Designing a minibinder against a DUF2487 protein

A tryptophan on a strand of the target, a DUF2487 domain-containing protein from Bacillaceae, lies at the heart of this site. Nearby are a lysine, a loop of acidic and polar residues, and a helix bearing several carboxylates. Nothing here has been measured: the structures and the effects of mutations are all computed.

Target sequence: MKYQTADMEMFERSREYIDTVIIPLNAITFEKGVSQAVASYEYLSLLTYELERELKGRIFLAHPVPYSKESGQESKKALLNHWRTFYSEAGFTYIRFLTTDNKWITVSDQEQILWFPSIQTDKMPREAIKQVLDDHTDQIKELLQDAWKTD

Starting binder, 93 residues: NRLGRYLLNTLGVSGTAIKKLVYILRGHDFDDESLDDLLKAIKKFDEEETKTFKEFMDELEKAEPSEYMEFMFKFTRLINKFAENYARRKAAQ

Predicted starting complex, target first:
Amino acid sequence: MKYQTADMEMFERSREYIDTVIIPLNAITFEKGVSQAVASYEYLSLLTYELERELKGRIFLAHPVPYSKESGQESKKALLNHWRTFYSEAGFTYIRFLTTDNKWITVSDQEQILWFPSIQTDKMPREAIKQVLDDHTDQIKELLQDAWKTD
Amino acid sequence: NRLGRYLLNTLGVSGTAIKKLVYILRGHDFDDESLDDLLKAIKKFDEEETKTFKEFMDELEKAEPSEYMEFMFKFTRLINKFAENYARRKAAQ
Repeated sequence: MKYQTADMEMFERSREYIDTVIIPLNAITFEKGVSQAVASYEYLSLLTYELERELKGRIFLAHPVPYSKESGQESKKALLNHWRTFYSEAGFTYIRFLTTDNKWITVSDQEQILWFPSIQTDKMPREAIKQVLDDHTDQIKELLQDAWKTD
Repeated sequence: NRLGRYLLNTLGVSGTAIKKLVYILRGHDFDDESLDDLLKAIKKFDEEETKTFKEFMDELEKAEPSEYMEFMFKFTRLINKFAENYARRKAAQ
């Protein structure tokens, strides 16, 4: 299920089966690395769409959470805690944030952040982007399937 | 950097492997602060995870530059898996 009106009738009918939310963390900046932040946004969109297509029926692809790339660790912790609480209270059992920002690696001691290295999609051939996308998708599927089986 | 010193002096990882890892990470926008944050994550590895990470570094020592993307995929898998394991250990306390 995606955050789109076209999916809302099916979402309402299937609500009890959709226990997993995937939340992109999109860095925004107008200081250093503007083009890289935009490329990361575009990559996270590709990754999340591919993931939802492969795991439809159990996952909800959330509206992205924007944040300032320059924000500190305490601001990041507060943002994470806010949205984790929001989606938990909405009834999601499995909550996962996706990021390409290396500054998220140590923000939380909880298993809720999936980090992938930044890629420069504007400097890569489509085959290389596809290879990275497929590897990252497979990794997320593996981690989710392990979490679903353990519980 | 502090990551390199820890890997060399505490974990006994070869200097060649360390230089390759840092080179790869710098190509993925790691600065000195990000390398320090990564060090904090590596310090959370248990004994078995540390052994697995050292085996990864031994393989990286032998790698050609054409293989570095594959090693970055392997590294990402280790970090995400071990962060998940750490979170589960903390929840069990």

At the start, the binder surrounds that tryptophan, Trp115, with Phe30 from a loop and Met72, Phe75, Thr76 and Ile79 from helix 5. Each step mutates the best binder so far, called the incumbent, and is judged against it.

Is Ser34Tyr likely to harm binding?

Result: Yes, it is likely harmful. Ser34, in binder helix 3, only grazes the target's Asn102 and Lys103, whereas tyrosine rests against Asn102 and Ile105. Contacts shift elsewhere too, with the binder's Thr76 leaving target Phe116. The ring may be too bulky to fit without disturbing the rest of the interface.

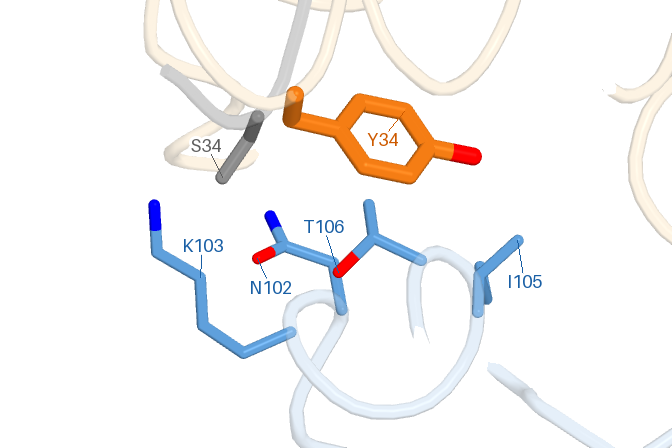
Ser34Tyr, with the old side chain gray, the new one orange, and target residues Asn102, Lys103, Ile105 and Thr106 blue. Throughout, dashed lines are the polar contacts of just the one model drawn; only those that persist from model to model count as bonds in the text.

What is the predicted binding outcome of Ala87Met?

Result: No meaningful shift, so alanine stays. From binder helix 5, alanine touches Gln110 and Glu111 in the target's acidic loop, and methionine also reaches Asp109 and Gln112. More nonpolar surface seems to be worth little against so polar a loop.

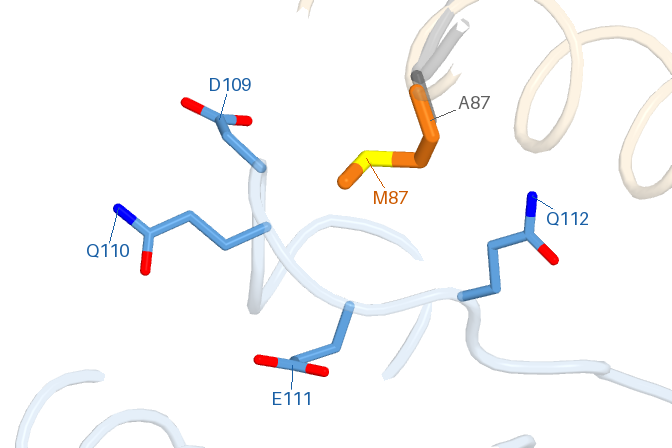
Ala87Met beside target residues Asp109 to Gln112.

What happens to binding in the Phe30Tyr + Met69Ile variant?

Result: It likely goes down. At binder position 30, tyrosine keeps contact with the target's Asn102 and Trp115 but loses Ile105. In helix 5, Met69 brushes target Gln131 and Val132, while isoleucine makes no lasting contact. The added hydroxyl may suit a largely nonpolar patch poorly, but either mutation could be responsible.

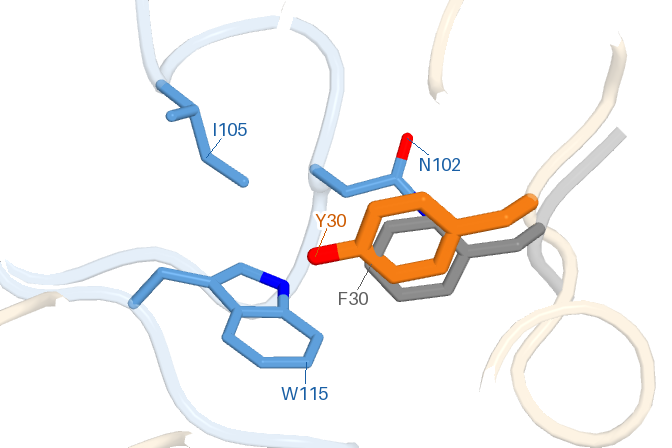
Phe30Tyr with the target's Asn102, Ile105 and Trp115.

Is predicted binding worse or better with Glu33Tyr?

Result: Worse. Glu33, in binder helix 3, lies against the target's Lys103 and forms a salt bridge with it. Tyrosine hardly meets that lysine, and the loss of both packing and charge pairing plausibly explains the drop.

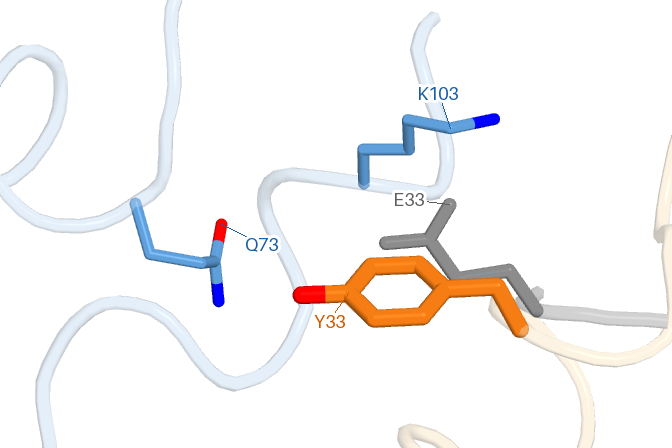
Glu33Tyr with the target's Gln73 and Lys103.

Can we adopt Thr76Tyr without expecting to lose binding?

Result: No, binding likely drops. The binder's Thr76 sits on target Trp115, Phe116 and Pro117. Tyrosine keeps these partners and adds a hydrogen bond to His136. However, binder Ile79 leaves the tryptophan, and binder Arg77 loses its salt bridge to target Glu142, suggesting that a large ring here displaces its neighbours.

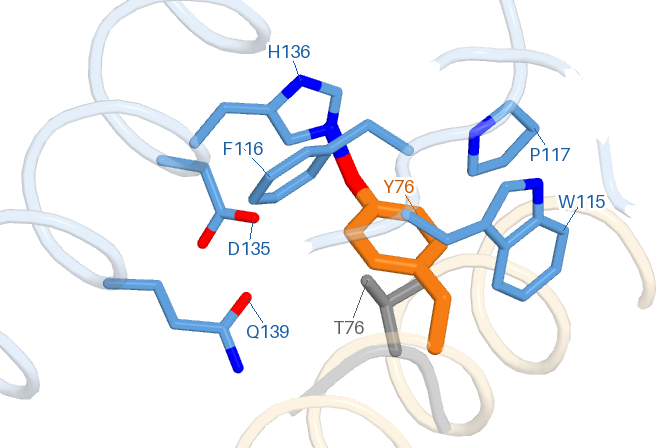
Thr76Tyr among target residues including Trp115, Phe116, Pro117 and His136.

Is the Ala41Leu version expected to bind better than the incumbent?

Result: No, they are on par, and the mutation is set aside. Alanine at this helix 3 position only skims the target's Ile105 and Thr106, and leucine does the same. Its extra carbons apparently find no pocket to fill.

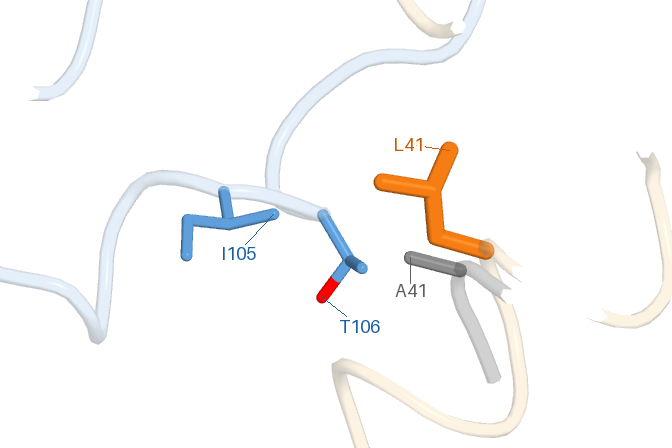
Ala41Leu near the target's Ile105 and Thr106.

Is Asp37Asn likely to harm binding?

Result: No, it is likely beneficial, and this variant becomes the incumbent. Asp37, in binder helix 3, lightly touches target Lys103 and Thr106, and asparagine is just as loosely placed against Gln73, Ile105 and Thr106. Elsewhere, binder Ser34 gains a hydrogen bond to target Asn102, and binder Glu84 a salt bridge to target Arg96. Both also appear with Phe30Tyr + Met69Ile, so contacts alone do not explain the gain. Removing a negative charge may help against a generally acidic site.

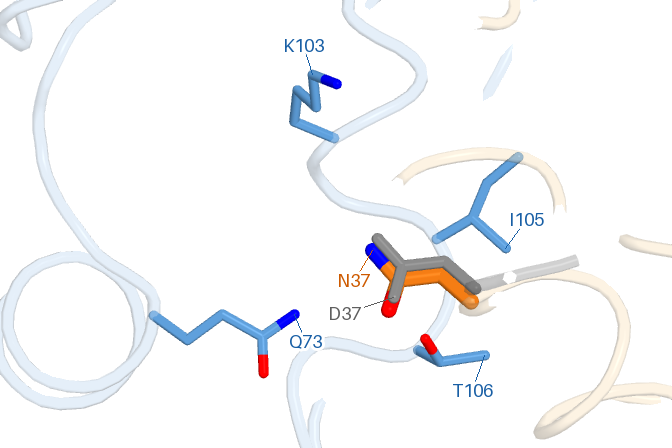
Asp37Asn with the target's Gln73, Lys103, Ile105 and Thr106.

What is the predicted binding outcome of Ala83Met + Ala87Arg?

Result: An improvement, and both mutations are carried forward. In the incumbent, neither of these helix 5 alanines holds a stable contact. Met83 only brushes the target's Ile105 and Gln112. Arg87 hydrogen-bonds to the backbone of target Ile105, Ser108, Glu111 and Ile113 while lying against Asp109 and Gln112, and its binder neighbour Tyr86 gains a hydrogen bond to Asp109. Arginine's charged tip is well suited to a loop's carbonyl oxygens, making it the likelier contributor, although this step does not separate the mutations.

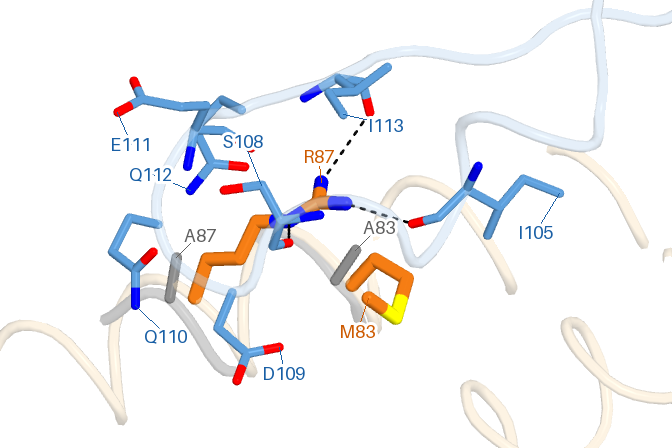
Ala83Met + Ala87Arg with the target's Ile105 and Ser108 to Ile113.

What happens to binding in the Tyr23His variant?

Result: It likely stays put, and the incumbent stands. Neither ring at this position in binder helix 2 engages the target consistently. A hydrogen bond from binder Ser34 to target Lys103 disappears at no evident cost.

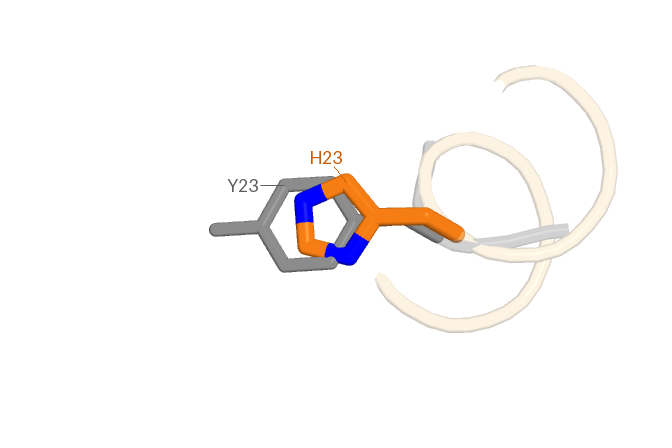
Tyr23His, with no target residue close enough to draw.

Is predicted binding worse or better with Asn37Gly + Arg87Gln?

Result: Far worse. Gln87 rests on the target's Glu111 and Gln112 but makes none of arginine's backbone hydrogen bonds, and binder Tyr86 loses its bond to target Asp109. A shorter, neutral side chain probably cannot hold the loop in the same way. Gly37, like asparagine, has only glancing contacts, but it could loosen helix 3 and share the blame.

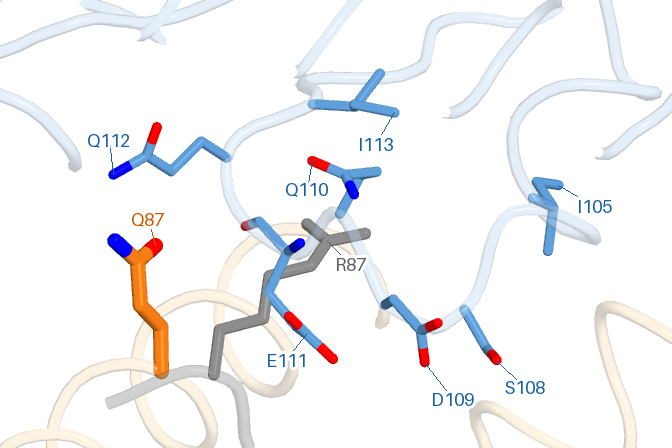
Arg87Gln with the target's Ile105 and Ser108 to Ile113.

Can we adopt Leu8Lys without expecting to lose binding?

Result: Yes, binding should improve, and Lys8 joins the incumbent. Neither residue at this position in binder helix 1 has a regular target partner, and no contacts change elsewhere, so the interface offers no explanation. Long-range attraction to the acidic target is one possibility.

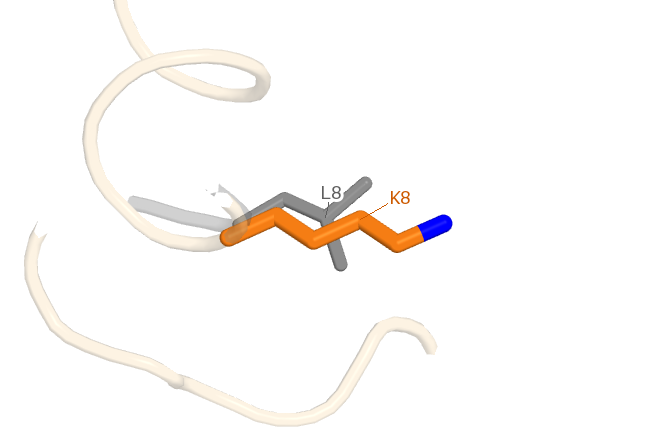
Leu8Lys, with no target residue near enough to show.

Is the Lys81Val version expected to bind better than the incumbent?

Result: No, they are level, so lysine remains. Lys81, in binder helix 5, leans on the target's Leu143 and pairs with Asp146. Valine keeps the leucine contact and gives up the salt bridge. That bridge seems dispensable, as ion pairs exposed to water often are.

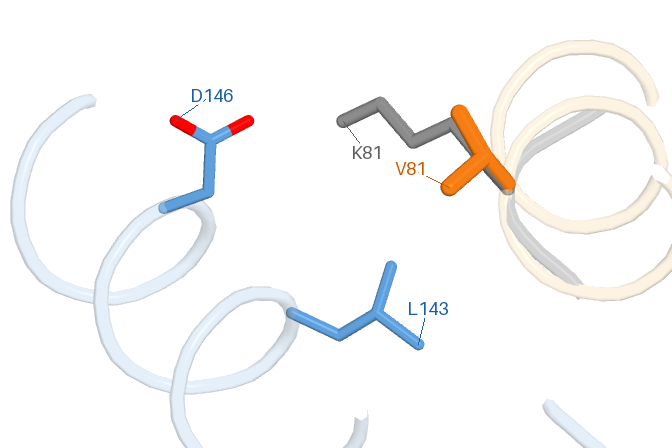
Lys81Val with the target's Leu143 and Asp146.

Is Arg87Glu likely to harm binding?

Result: Yes, it is likely very harmful. Arginine's network with the target backbone gives way to a hydrogen bond to the backbone of Gln110, and the new carboxylate sits near the negative charge of target Asp109. The binder's Tyr86 also loses its hold on that aspartate. Because position 87 changes alone, this step establishes its importance in the model, probably through both hydrogen bonding and charge.

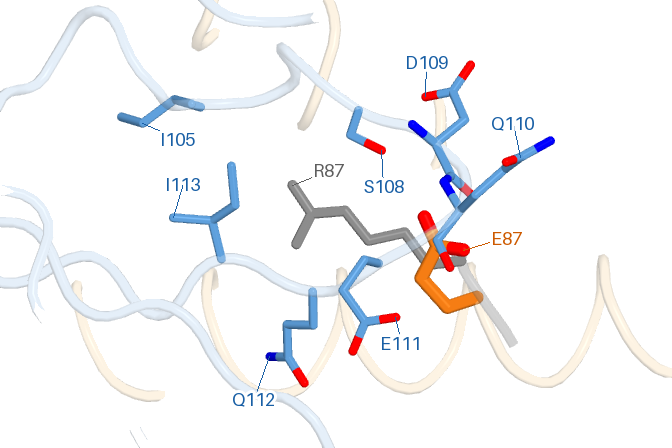
Arg87Glu with the target's Ile105 and Ser108 to Ile113.

What is the predicted binding outcome of Tyr23His, now that the binder carries Lys8?

Result: Again no meaningful shift, and tyrosine is kept. Both side chains still lack a lasting target contact, consistent with a position outside the interface.

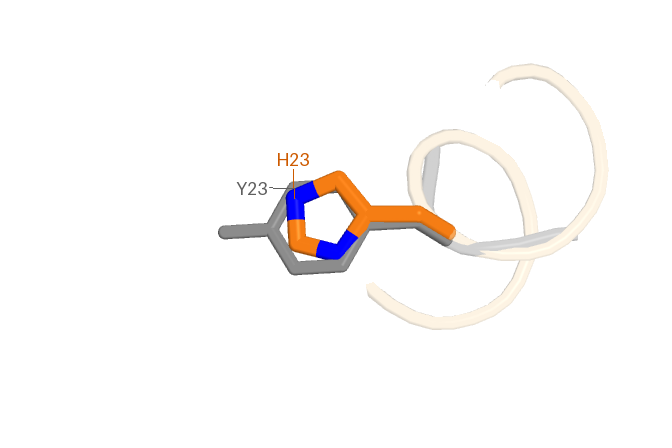
Tyr23His, with no target residue within drawing distance.

What happens to binding in the Ala41Gly + Lys81Glu variant?

Result: It likely goes down, leaving the incumbent in place. Glu81 loses the salt bridge to target Asp146 and scarcely reaches Leu143. Gly41 grazes only target Thr106, and binder Ile79 comes off target Ile105. Since valine at 81 manages without the bridge, likelier causes are the weaker packing, the added negative charge or a helix loosened by glycine, which this step cannot tell apart.

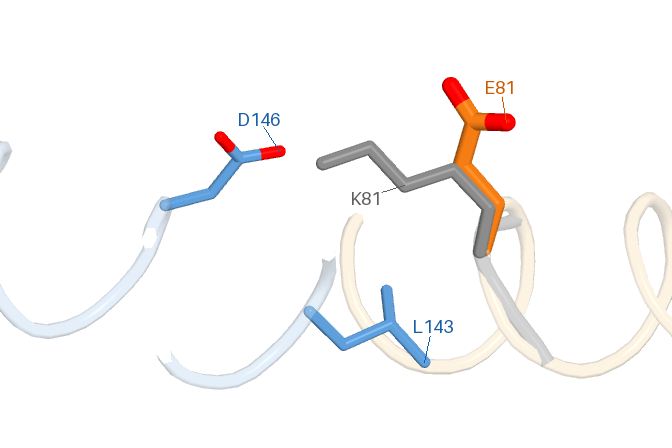
Lys81Glu with the target's Leu143 and Asp146.

The best design overall carries Leu8Lys + Asp37Asn + Ala83Met + Ala87Arg. It is predicted to bind far better than the starting design, and its interface is modelled with confidence.

Final sequence: NRLGRYLKNTLGVSGTAIKKLVYILRGHDFDDESLDNLLKAIKKFDEEETKTFKEFMDELEKAEPSEYMEFMFKFTRLINKFMENYRRRKAAQ

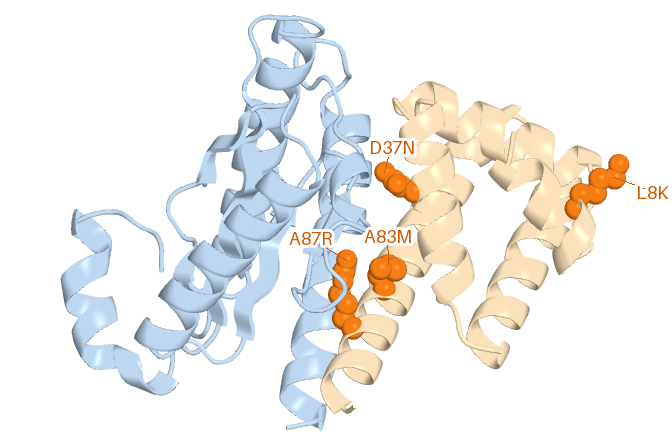
The final complex, with the target pale blue, the binder pale orange, and side chains that differ from the start as orange spheres.

What, then, does this target want from a binder? Most clearly, the predictions favor arginine at binder position 87, bonding to the backbone in and around the acidic loop, with Tyr86 beside it reaching target Asp109. They favor keeping binder Phe30, Met72 and a compact Thr76 against target Trp115, a small residue at binder position 34, and glutamate at 33 beside target Lys103. Binder Arg77 pairs with target Asp135 and Glu142, and binder Asn80 bonds to the tryptophan's backbone, though these two, like Met72, are never varied. Position 81 accepts lysine or valine, both of which rest on target Leu143.

The predictions also lean toward a less negative binder, as with Asn37 and Lys8, although charge is only an inferred cause. They argue against tyrosine at binder positions 33, 34 and 76, and strongly against glutamate at 87. Glutamine at 87, glutamate at 81, glycine in helix 3, tyrosine at 30 and isoleucine at 69 call for caution, since each appears only in a pair predicted to weaken binding.